# Designing a minibinder against YtrA

The target is the HTH-type transcriptional repressor YtrA, from Actinomycetota.

Target sequence: MLFRVDPASPQPLGDQIAASVRRALAEGTVTPGERLPSARSLADSLGVNLHTVLRGYQRLREEGLIELRRGRGAVVVDDPGTRGRAALLLKVRELVERARELGLTEDEVVGLVREGLA

Starting binder: SEEEEDELLNAIFRIWFEERERGRPREARRKVEEILAENPEIIREAIELAEVLRAMEGADEELLEILEEAERRA

This is the structural model for those sequences.
Amino acid sequence: MLFRVDPASPQPLGDQIAASVRRALAEGTVTPGERLPSARSLADSLGVNLHTVLRGYQRLREEGLIELRRGRGAVVVDDPGTRGRAALLLKVRELVERARELGLTEDEVVGLVREGLA
Amino acid sequence: SEEEEDELLNAIFRIWFEERERGRPREARRKVEEILAENPEIIREAIELAEVLRAMEGADEELLEILEEAERRA
């Protein structure tokens, strides 16, 4: 099964669902153009609330990793750069989590990124 | 609070589908409308999630109509 969730984790389940997709894309186990499970089917399969899956899929849509197609459901964006973008977003999410653990403000996080780009 | 809002969102979708599966579509609508009237702060996100659901499964135009009407009244 593509998706794994840990209800004992302090990380919200919706975030875990989104992370599973980003990782699968980055690792090549899910390919651009591939269809993800329906939200109701996935919720039933994982034993999580429907709205939790919808939040995860909405996050992926906002990140440009999936699109929602009438009649086809959630489809991974079919673009040569999608795998690289997923890998980058995984690192961004990790950075954000580390920053929260350190108590950094948004401006401080942006500053660190700017320094890295210099 | 985020925990309270999460519980309300869960209730909306759970009630909507469970009551309708039991043959109680009017009860589903009534209960959802009551939650929305008492908790207008969750309506925007409920719409966003219902739009994801519609796009994926091609259903529940009625739920979106209920949510959008609640937004207009809020």

None of these binders has been made or assayed, so every structure and binding effect described is a prediction.

## 1. Ala55Asp

Ala55, on the binder's third helix, rests against the target's Leu68. What happens when it becomes aspartate?

The mutant is predicted to bind better than the start and becomes the running best. Asp55 keeps that contact, adding a salt bridge to target Arg61 and a backbone-to-backbone hydrogen bond with target Arg70. These gains probably outweigh the hydrogen bonds lost by the binder's Asn10 and Glu57.

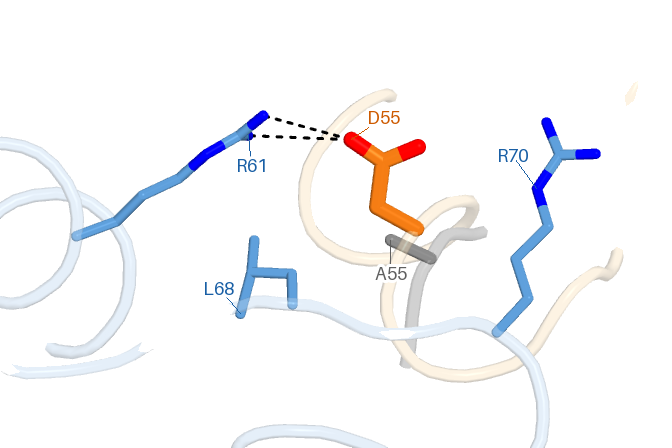
Ala55Asp, with the old side chain in gray, the new one in orange, and target Arg61, Leu68 and Arg70 in blue. Throughout, dashed lines are the polar contacts of just the one model drawn; the discussion ignores those that don't recur across predictions.

## 2. Glu45Tyr

The binder's Glu45 forms a salt bridge with target Arg55. How does tyrosine fare in its place?

It is predicted to be strongly deleterious and is dropped. Tyr45 makes no lasting contact with the target, and binder Asp6 stops packing against target His51. The bulky ring may disturb the neighboring interface, which could matter more than the missing charge.

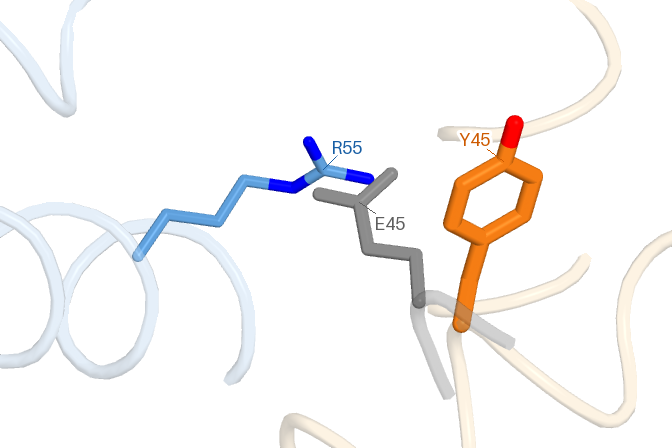
Glu45Tyr, shown with target Arg55.

## 3. Asp6Ala

On the binder's first helix, Asp6 packs against and hydrogen-bonds to target His51, and pairs with target Arg55. What does alanine do here?

This mutant ranks lower than the running best, so Asp6 stays. Ala6 only grazes His51. A methyl group can form neither hydrogen bonds nor salt bridges, suggesting that this position needs a polar side chain.

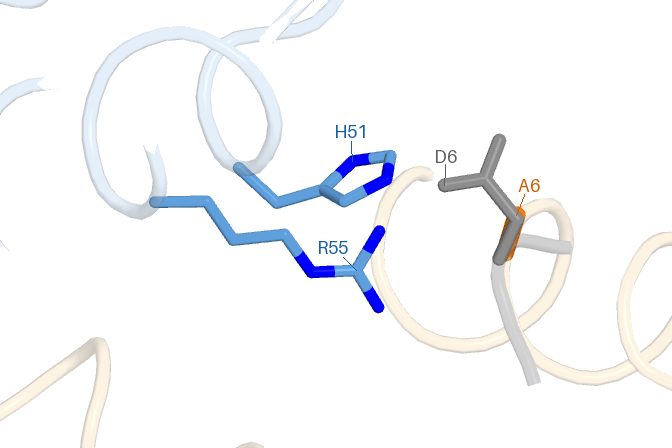
Asp6Ala, with target His51 and Arg55.

## 4. Leu9Thr

The binder's Leu9 also leans on target His51. What is the effect of threonine?

A weaker binder is expected, and leucine is retained. Thr9 still touches His51, and binder Asn10 regains its hydrogen bond to target Asn49, so the contacts do not explain the decline. Threonine's smaller nonpolar surface or lower helix propensity may be responsible.

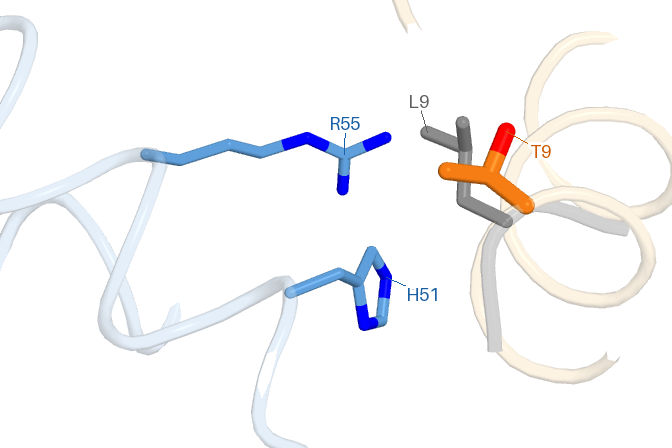
Leu9Thr, with target His51 and Arg55.

## 5. Asn10Ala

In the running best, Asn10 sits against target Asn49 without a hydrogen bond. How does alanine compare?

The mutation is predicted to be beneficial and joins Ala55Asp in the running best. Ala10 preserves the packing against Asn49. A small residue plausibly fits here without the cost of partly burying an amide that has no partner on the target.

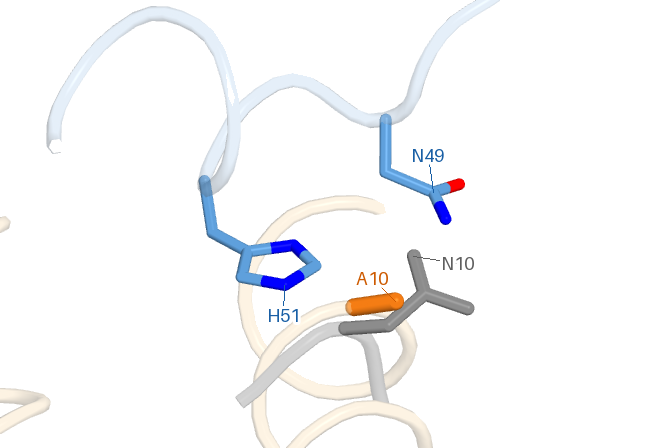
Asn10Ala, with target Asn49 and His51.

## 6. Asp55Ala and Met56Ile

Binder Asp55 engages target Arg61, Leu68 and Arg70. Its neighbor Met56 nestles among target Ser38, Ala39, Tyr57, Leu68, Gly73 and Ala74, with backbone hydrogen bonds to Gly71 and Gly73. What follows from restoring Ala55 while introducing Ile56?

The pair is predicted to bind worse and is set aside. Ala55 touches only target Leu68, and Ile56 only Tyr57 and Leu68. Renewed contacts from the binder's Leu53 and Glu57 apparently fail to make up for this, though neither mutation can be blamed alone.

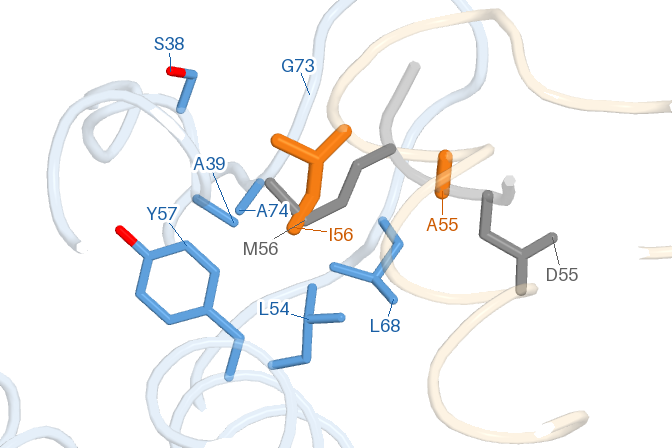
Asp55Ala and Met56Ile, with target residues including Ser38, Ala39, Tyr57 and Leu68.

## 7. Glu57Asp

The binder's Glu57 just brushes target Arg40 and Gly71. What comes of shortening it to aspartate?

The change is predicted to be neutral, and the running best stands. Asp57 finds no stable partner on the target. Glutamate probably contributes little in this setting, leaving little to lose.

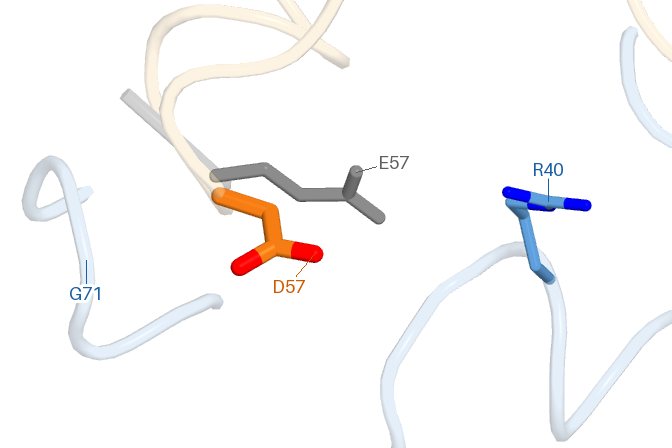
Glu57Asp, with target Arg40 and Gly71.

## 8. Glu48Ser and Glu57Asp

Binder Glu48 makes only glancing contact with target Gln58, as Glu57 does with target Arg40 and Gly71. What if they become serine and aspartate, respectively?

The mutant ranks about level with the running best and is not adopted. Ser48 hydrogen-bonds to Gln58, while Asp57 again has no settled contact. The new bond may simply replace one with water, bringing little net gain.

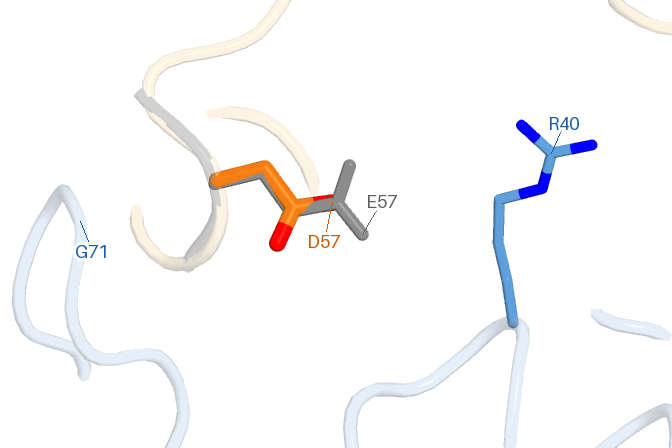
The Glu57Asp mutation of this pair, with target Arg40 and Gly71.

## 9. Phe13Met

The ring of binder Phe13 lies across Leu50, His51 and Leu54 on a target helix. How does methionine perform there?

Predicted binding is worse, so Phe13 remains. Met13 holds on to Leu50 alone. Both side chains are hydrophobic, but a broad, rigid ring seems to cover this patch better than a narrow, flexible chain.

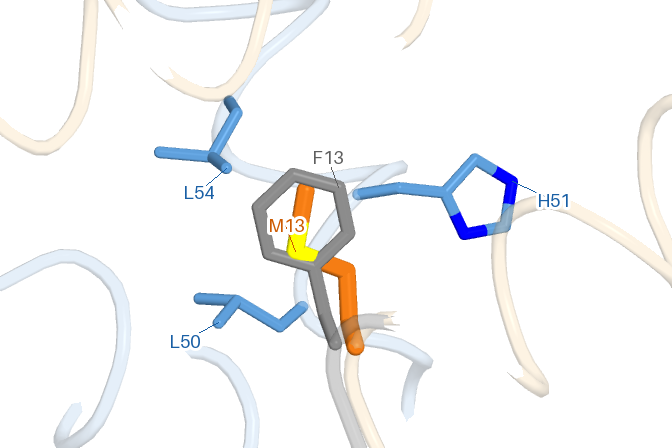
Phe13Met, with target Leu50, His51 and Leu54.

## 10. Ala10Gly

Binder Ala10 touches target Asn49. What does removing its methyl group do?

The predicted effect is neutral, and alanine is kept. Gly10 only skims target His51. Binder Asp6 gains a backbone hydrogen bond to His51, while binder Leu49 loses its His51 contact and binder Met56 its bond to target Gly71. These shifts may offset one another, and either small residue appears acceptable.

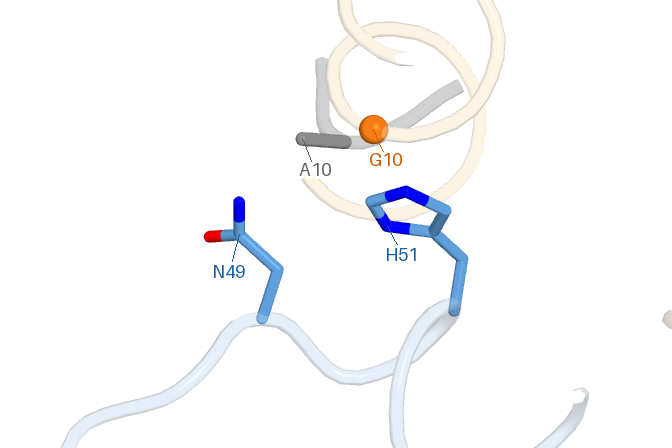
Ala10Gly, with target Asn49 and His51.

## 11. Met56Trp

Binder Met56 occupies the site lined by target Ser38, Ala39, Tyr57, Leu68, Gly73 and Ala74. What happens with tryptophan?

This mutant is expected to be a much weaker binder and is discarded. Trp56 touches the same residues, but the backbone hydrogen bonds to target Gly71 and Gly73 disappear. The large indole probably crowds the site and holds the backbones apart.

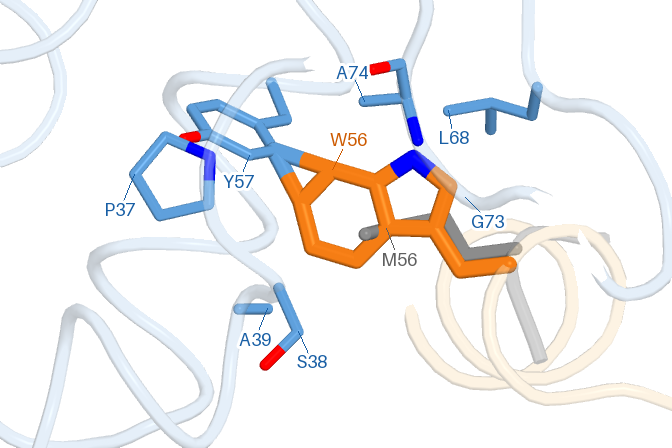
Met56Trp, with target residues including Ala39, Tyr57, Leu68 and Gly73.

## 12. Asp6Asn

Binder Asp6 contacts target His51 and forms a salt bridge with target Arg55. How does its uncharged counterpart, asparagine, fare?

It ranks about the same, leaving the running best unchanged. Asn6 gives up the His51 contacts but hydrogen-bonds to Arg55. Taken with Asp6Ala, this suggests that a polar link to Arg55 matters more than the charge itself.

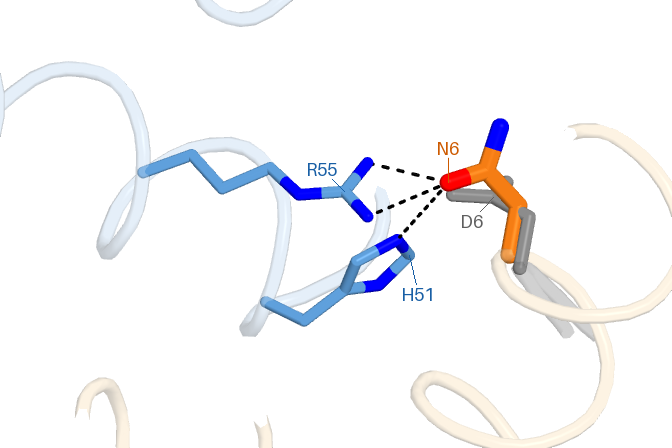
Asp6Asn, with target His51 and Arg55.

## 13. Phe17Ala and Leu53Lys

Binder Phe17 lies against target Arg40 and Leu50, and binder Leu53 against target Leu54. What results from alanine at 17 together with lysine at 53?

The combination is predicted to be deleterious and is not kept. Ala17 scarcely reaches Arg40, Lys53 runs along Leu50 and Leu54, and binder Met56 loses touch with target Ala39. Removing the ring or placing a charge beside leucines could each be costly, and this mutant cannot separate them.

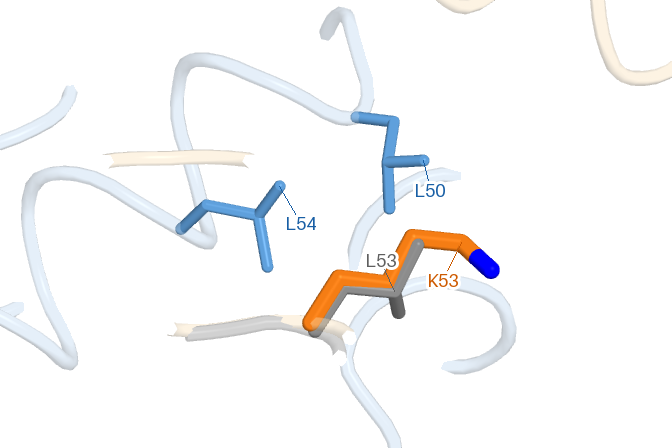
The Leu53Lys mutation of this pair, with target Leu50 and Leu54.

## 14. Met56Ala and Glu57Asp

Binder Met56 fills the site around target Ser38, Ala39, Tyr57 and Leu68, while binder Glu57 grazes target Arg40 and Gly71. What if they are shortened together, to alanine and aspartate?

The mutant ranks higher and becomes the running best. Ala56 retains only the Tyr57 contact, and binder positions 55 and 56 lose their backbone hydrogen bonds to the target. Asp57, however, now packs against target Ser38 and Ala39 and hydrogen-bonds to the backbone of Ala39 and Arg40. Binder Leu53 and Arg54 also gain contacts, with target Leu50 and Arg70 respectively.

Aspartate suits the free backbone NH groups at the start of a helix. Since Glu57Asp alone is predicted to be neutral, removing methionine may give it room to cap this target helix. Met56Ala is not tried alone, so the credit belongs to the pair.

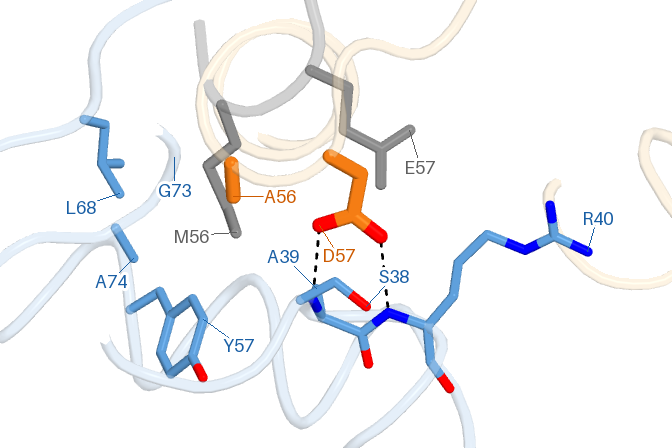
Met56Ala and Glu57Asp, with target residues including Ser38, Ala39, Arg40 and Tyr57.

## 15. Leu53Tyr

Binder Leu53 now meets target Leu50 and Leu54. What does tyrosine do in its place?

The mutant is predicted to bind about as well, and leucine stays. Tyr53 covers the same leucines, so its ring seems to offer an equivalent nonpolar surface.

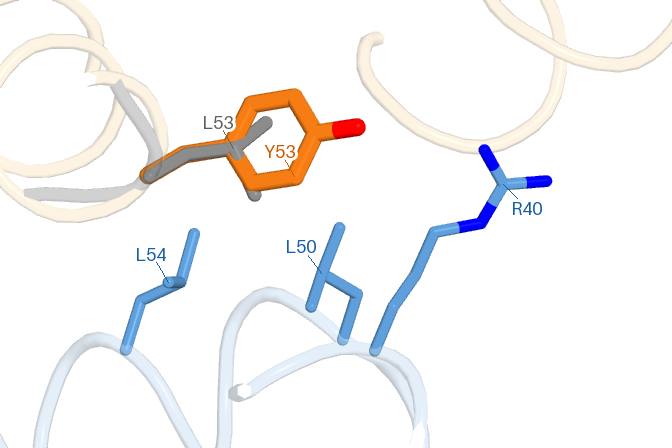
Leu53Tyr, with target Arg40, Leu50 and Leu54.

## 16. Asp57Leu

Binder Asp57 sits against target Ser38 and Ala39, bonding to the backbone of Ala39 and Arg40. How does the similarly shaped leucine compare?

It ranks far lower and is rejected. Leu57 has no persistent target contact, and the contacts recently gained by binder Leu53 and Arg54 vanish, although binder Gly58 gains a backbone hydrogen bond to target Arg70. The likely cause is that leucine's side chain cannot accept hydrogen bonds to cap the helix.

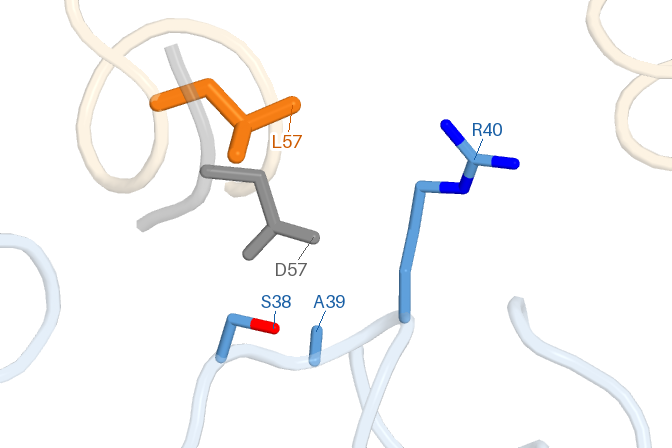
Asp57Leu, with target Ser38, Ala39 and Arg40.

## 17. Glu45Ala

Binder Glu45 still pairs with target Arg55. What is the effect of alanine here?

The mutation is predicted to be neutral and is not carried forward. Ala45 does not engage the target, and binder Leu49 loses contact with target His51, but binder Glu5 takes up a salt bridge with Arg55. That substitute may compensate, and the contrast with Glu45Tyr points to tyrosine's bulk as the earlier problem.

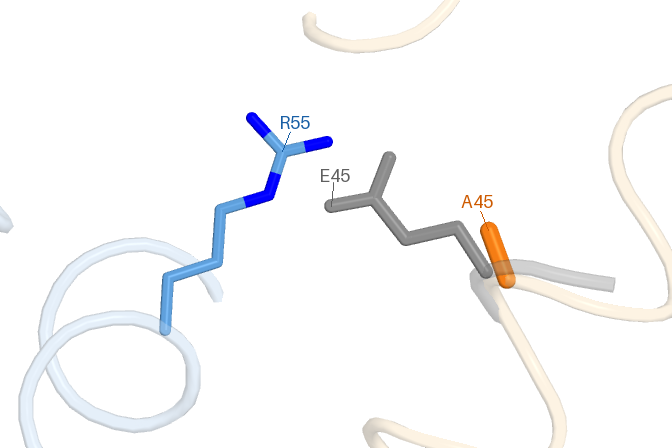
Glu45Ala, shown with target Arg55.

## The overall best design

The best design is mutant 14, carrying Asn10Ala, Ala55Asp, Met56Ala and Glu57Asp. It is predicted to bind far better than the start, and its interface is modelled with confidence.

Final binder: SEEEEDELLAAIFRIWFEERERGRPREARRKVEEILAENPEIIREAIELAEVLRDADGADEELLEILEEAERRA

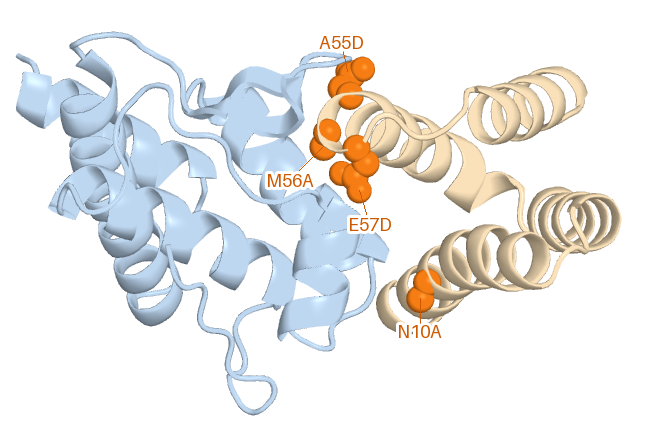
The final complex, with the target in pale blue, the binder in pale orange and the side chains that differ from the start as orange spheres.

## What YtrA wants from a binder

The predictions favor a nonpolar face over target Leu50, His51 and Leu54, supplied by binder Leu9, Phe13, Phe17, Leu49, Val52 and Leu53, with tyrosine tolerated at 53. At its edge, they favor a small residue at binder position 10 and a polar one at 6 that reaches target Arg55. The salt bridge from binder Glu45 appears replaceable.

On the binder's third helix, the preferred combination is alanine at 56 with aspartate at 57, which bonds to the backbone of target Ala39 and Arg40. Aspartate is also favored at 55, although in the final model it rests against target Leu68 and Arg69 without its earlier salt bridge.

The predictions argue most strongly against bulky rings at binder positions 45 and 56 and leucine in place of the capping Asp57. They also disfavor alanine at 6, threonine at 9, methionine at 13, and the pairings of Ala17 with Lys53 and Ala55 with Ile56.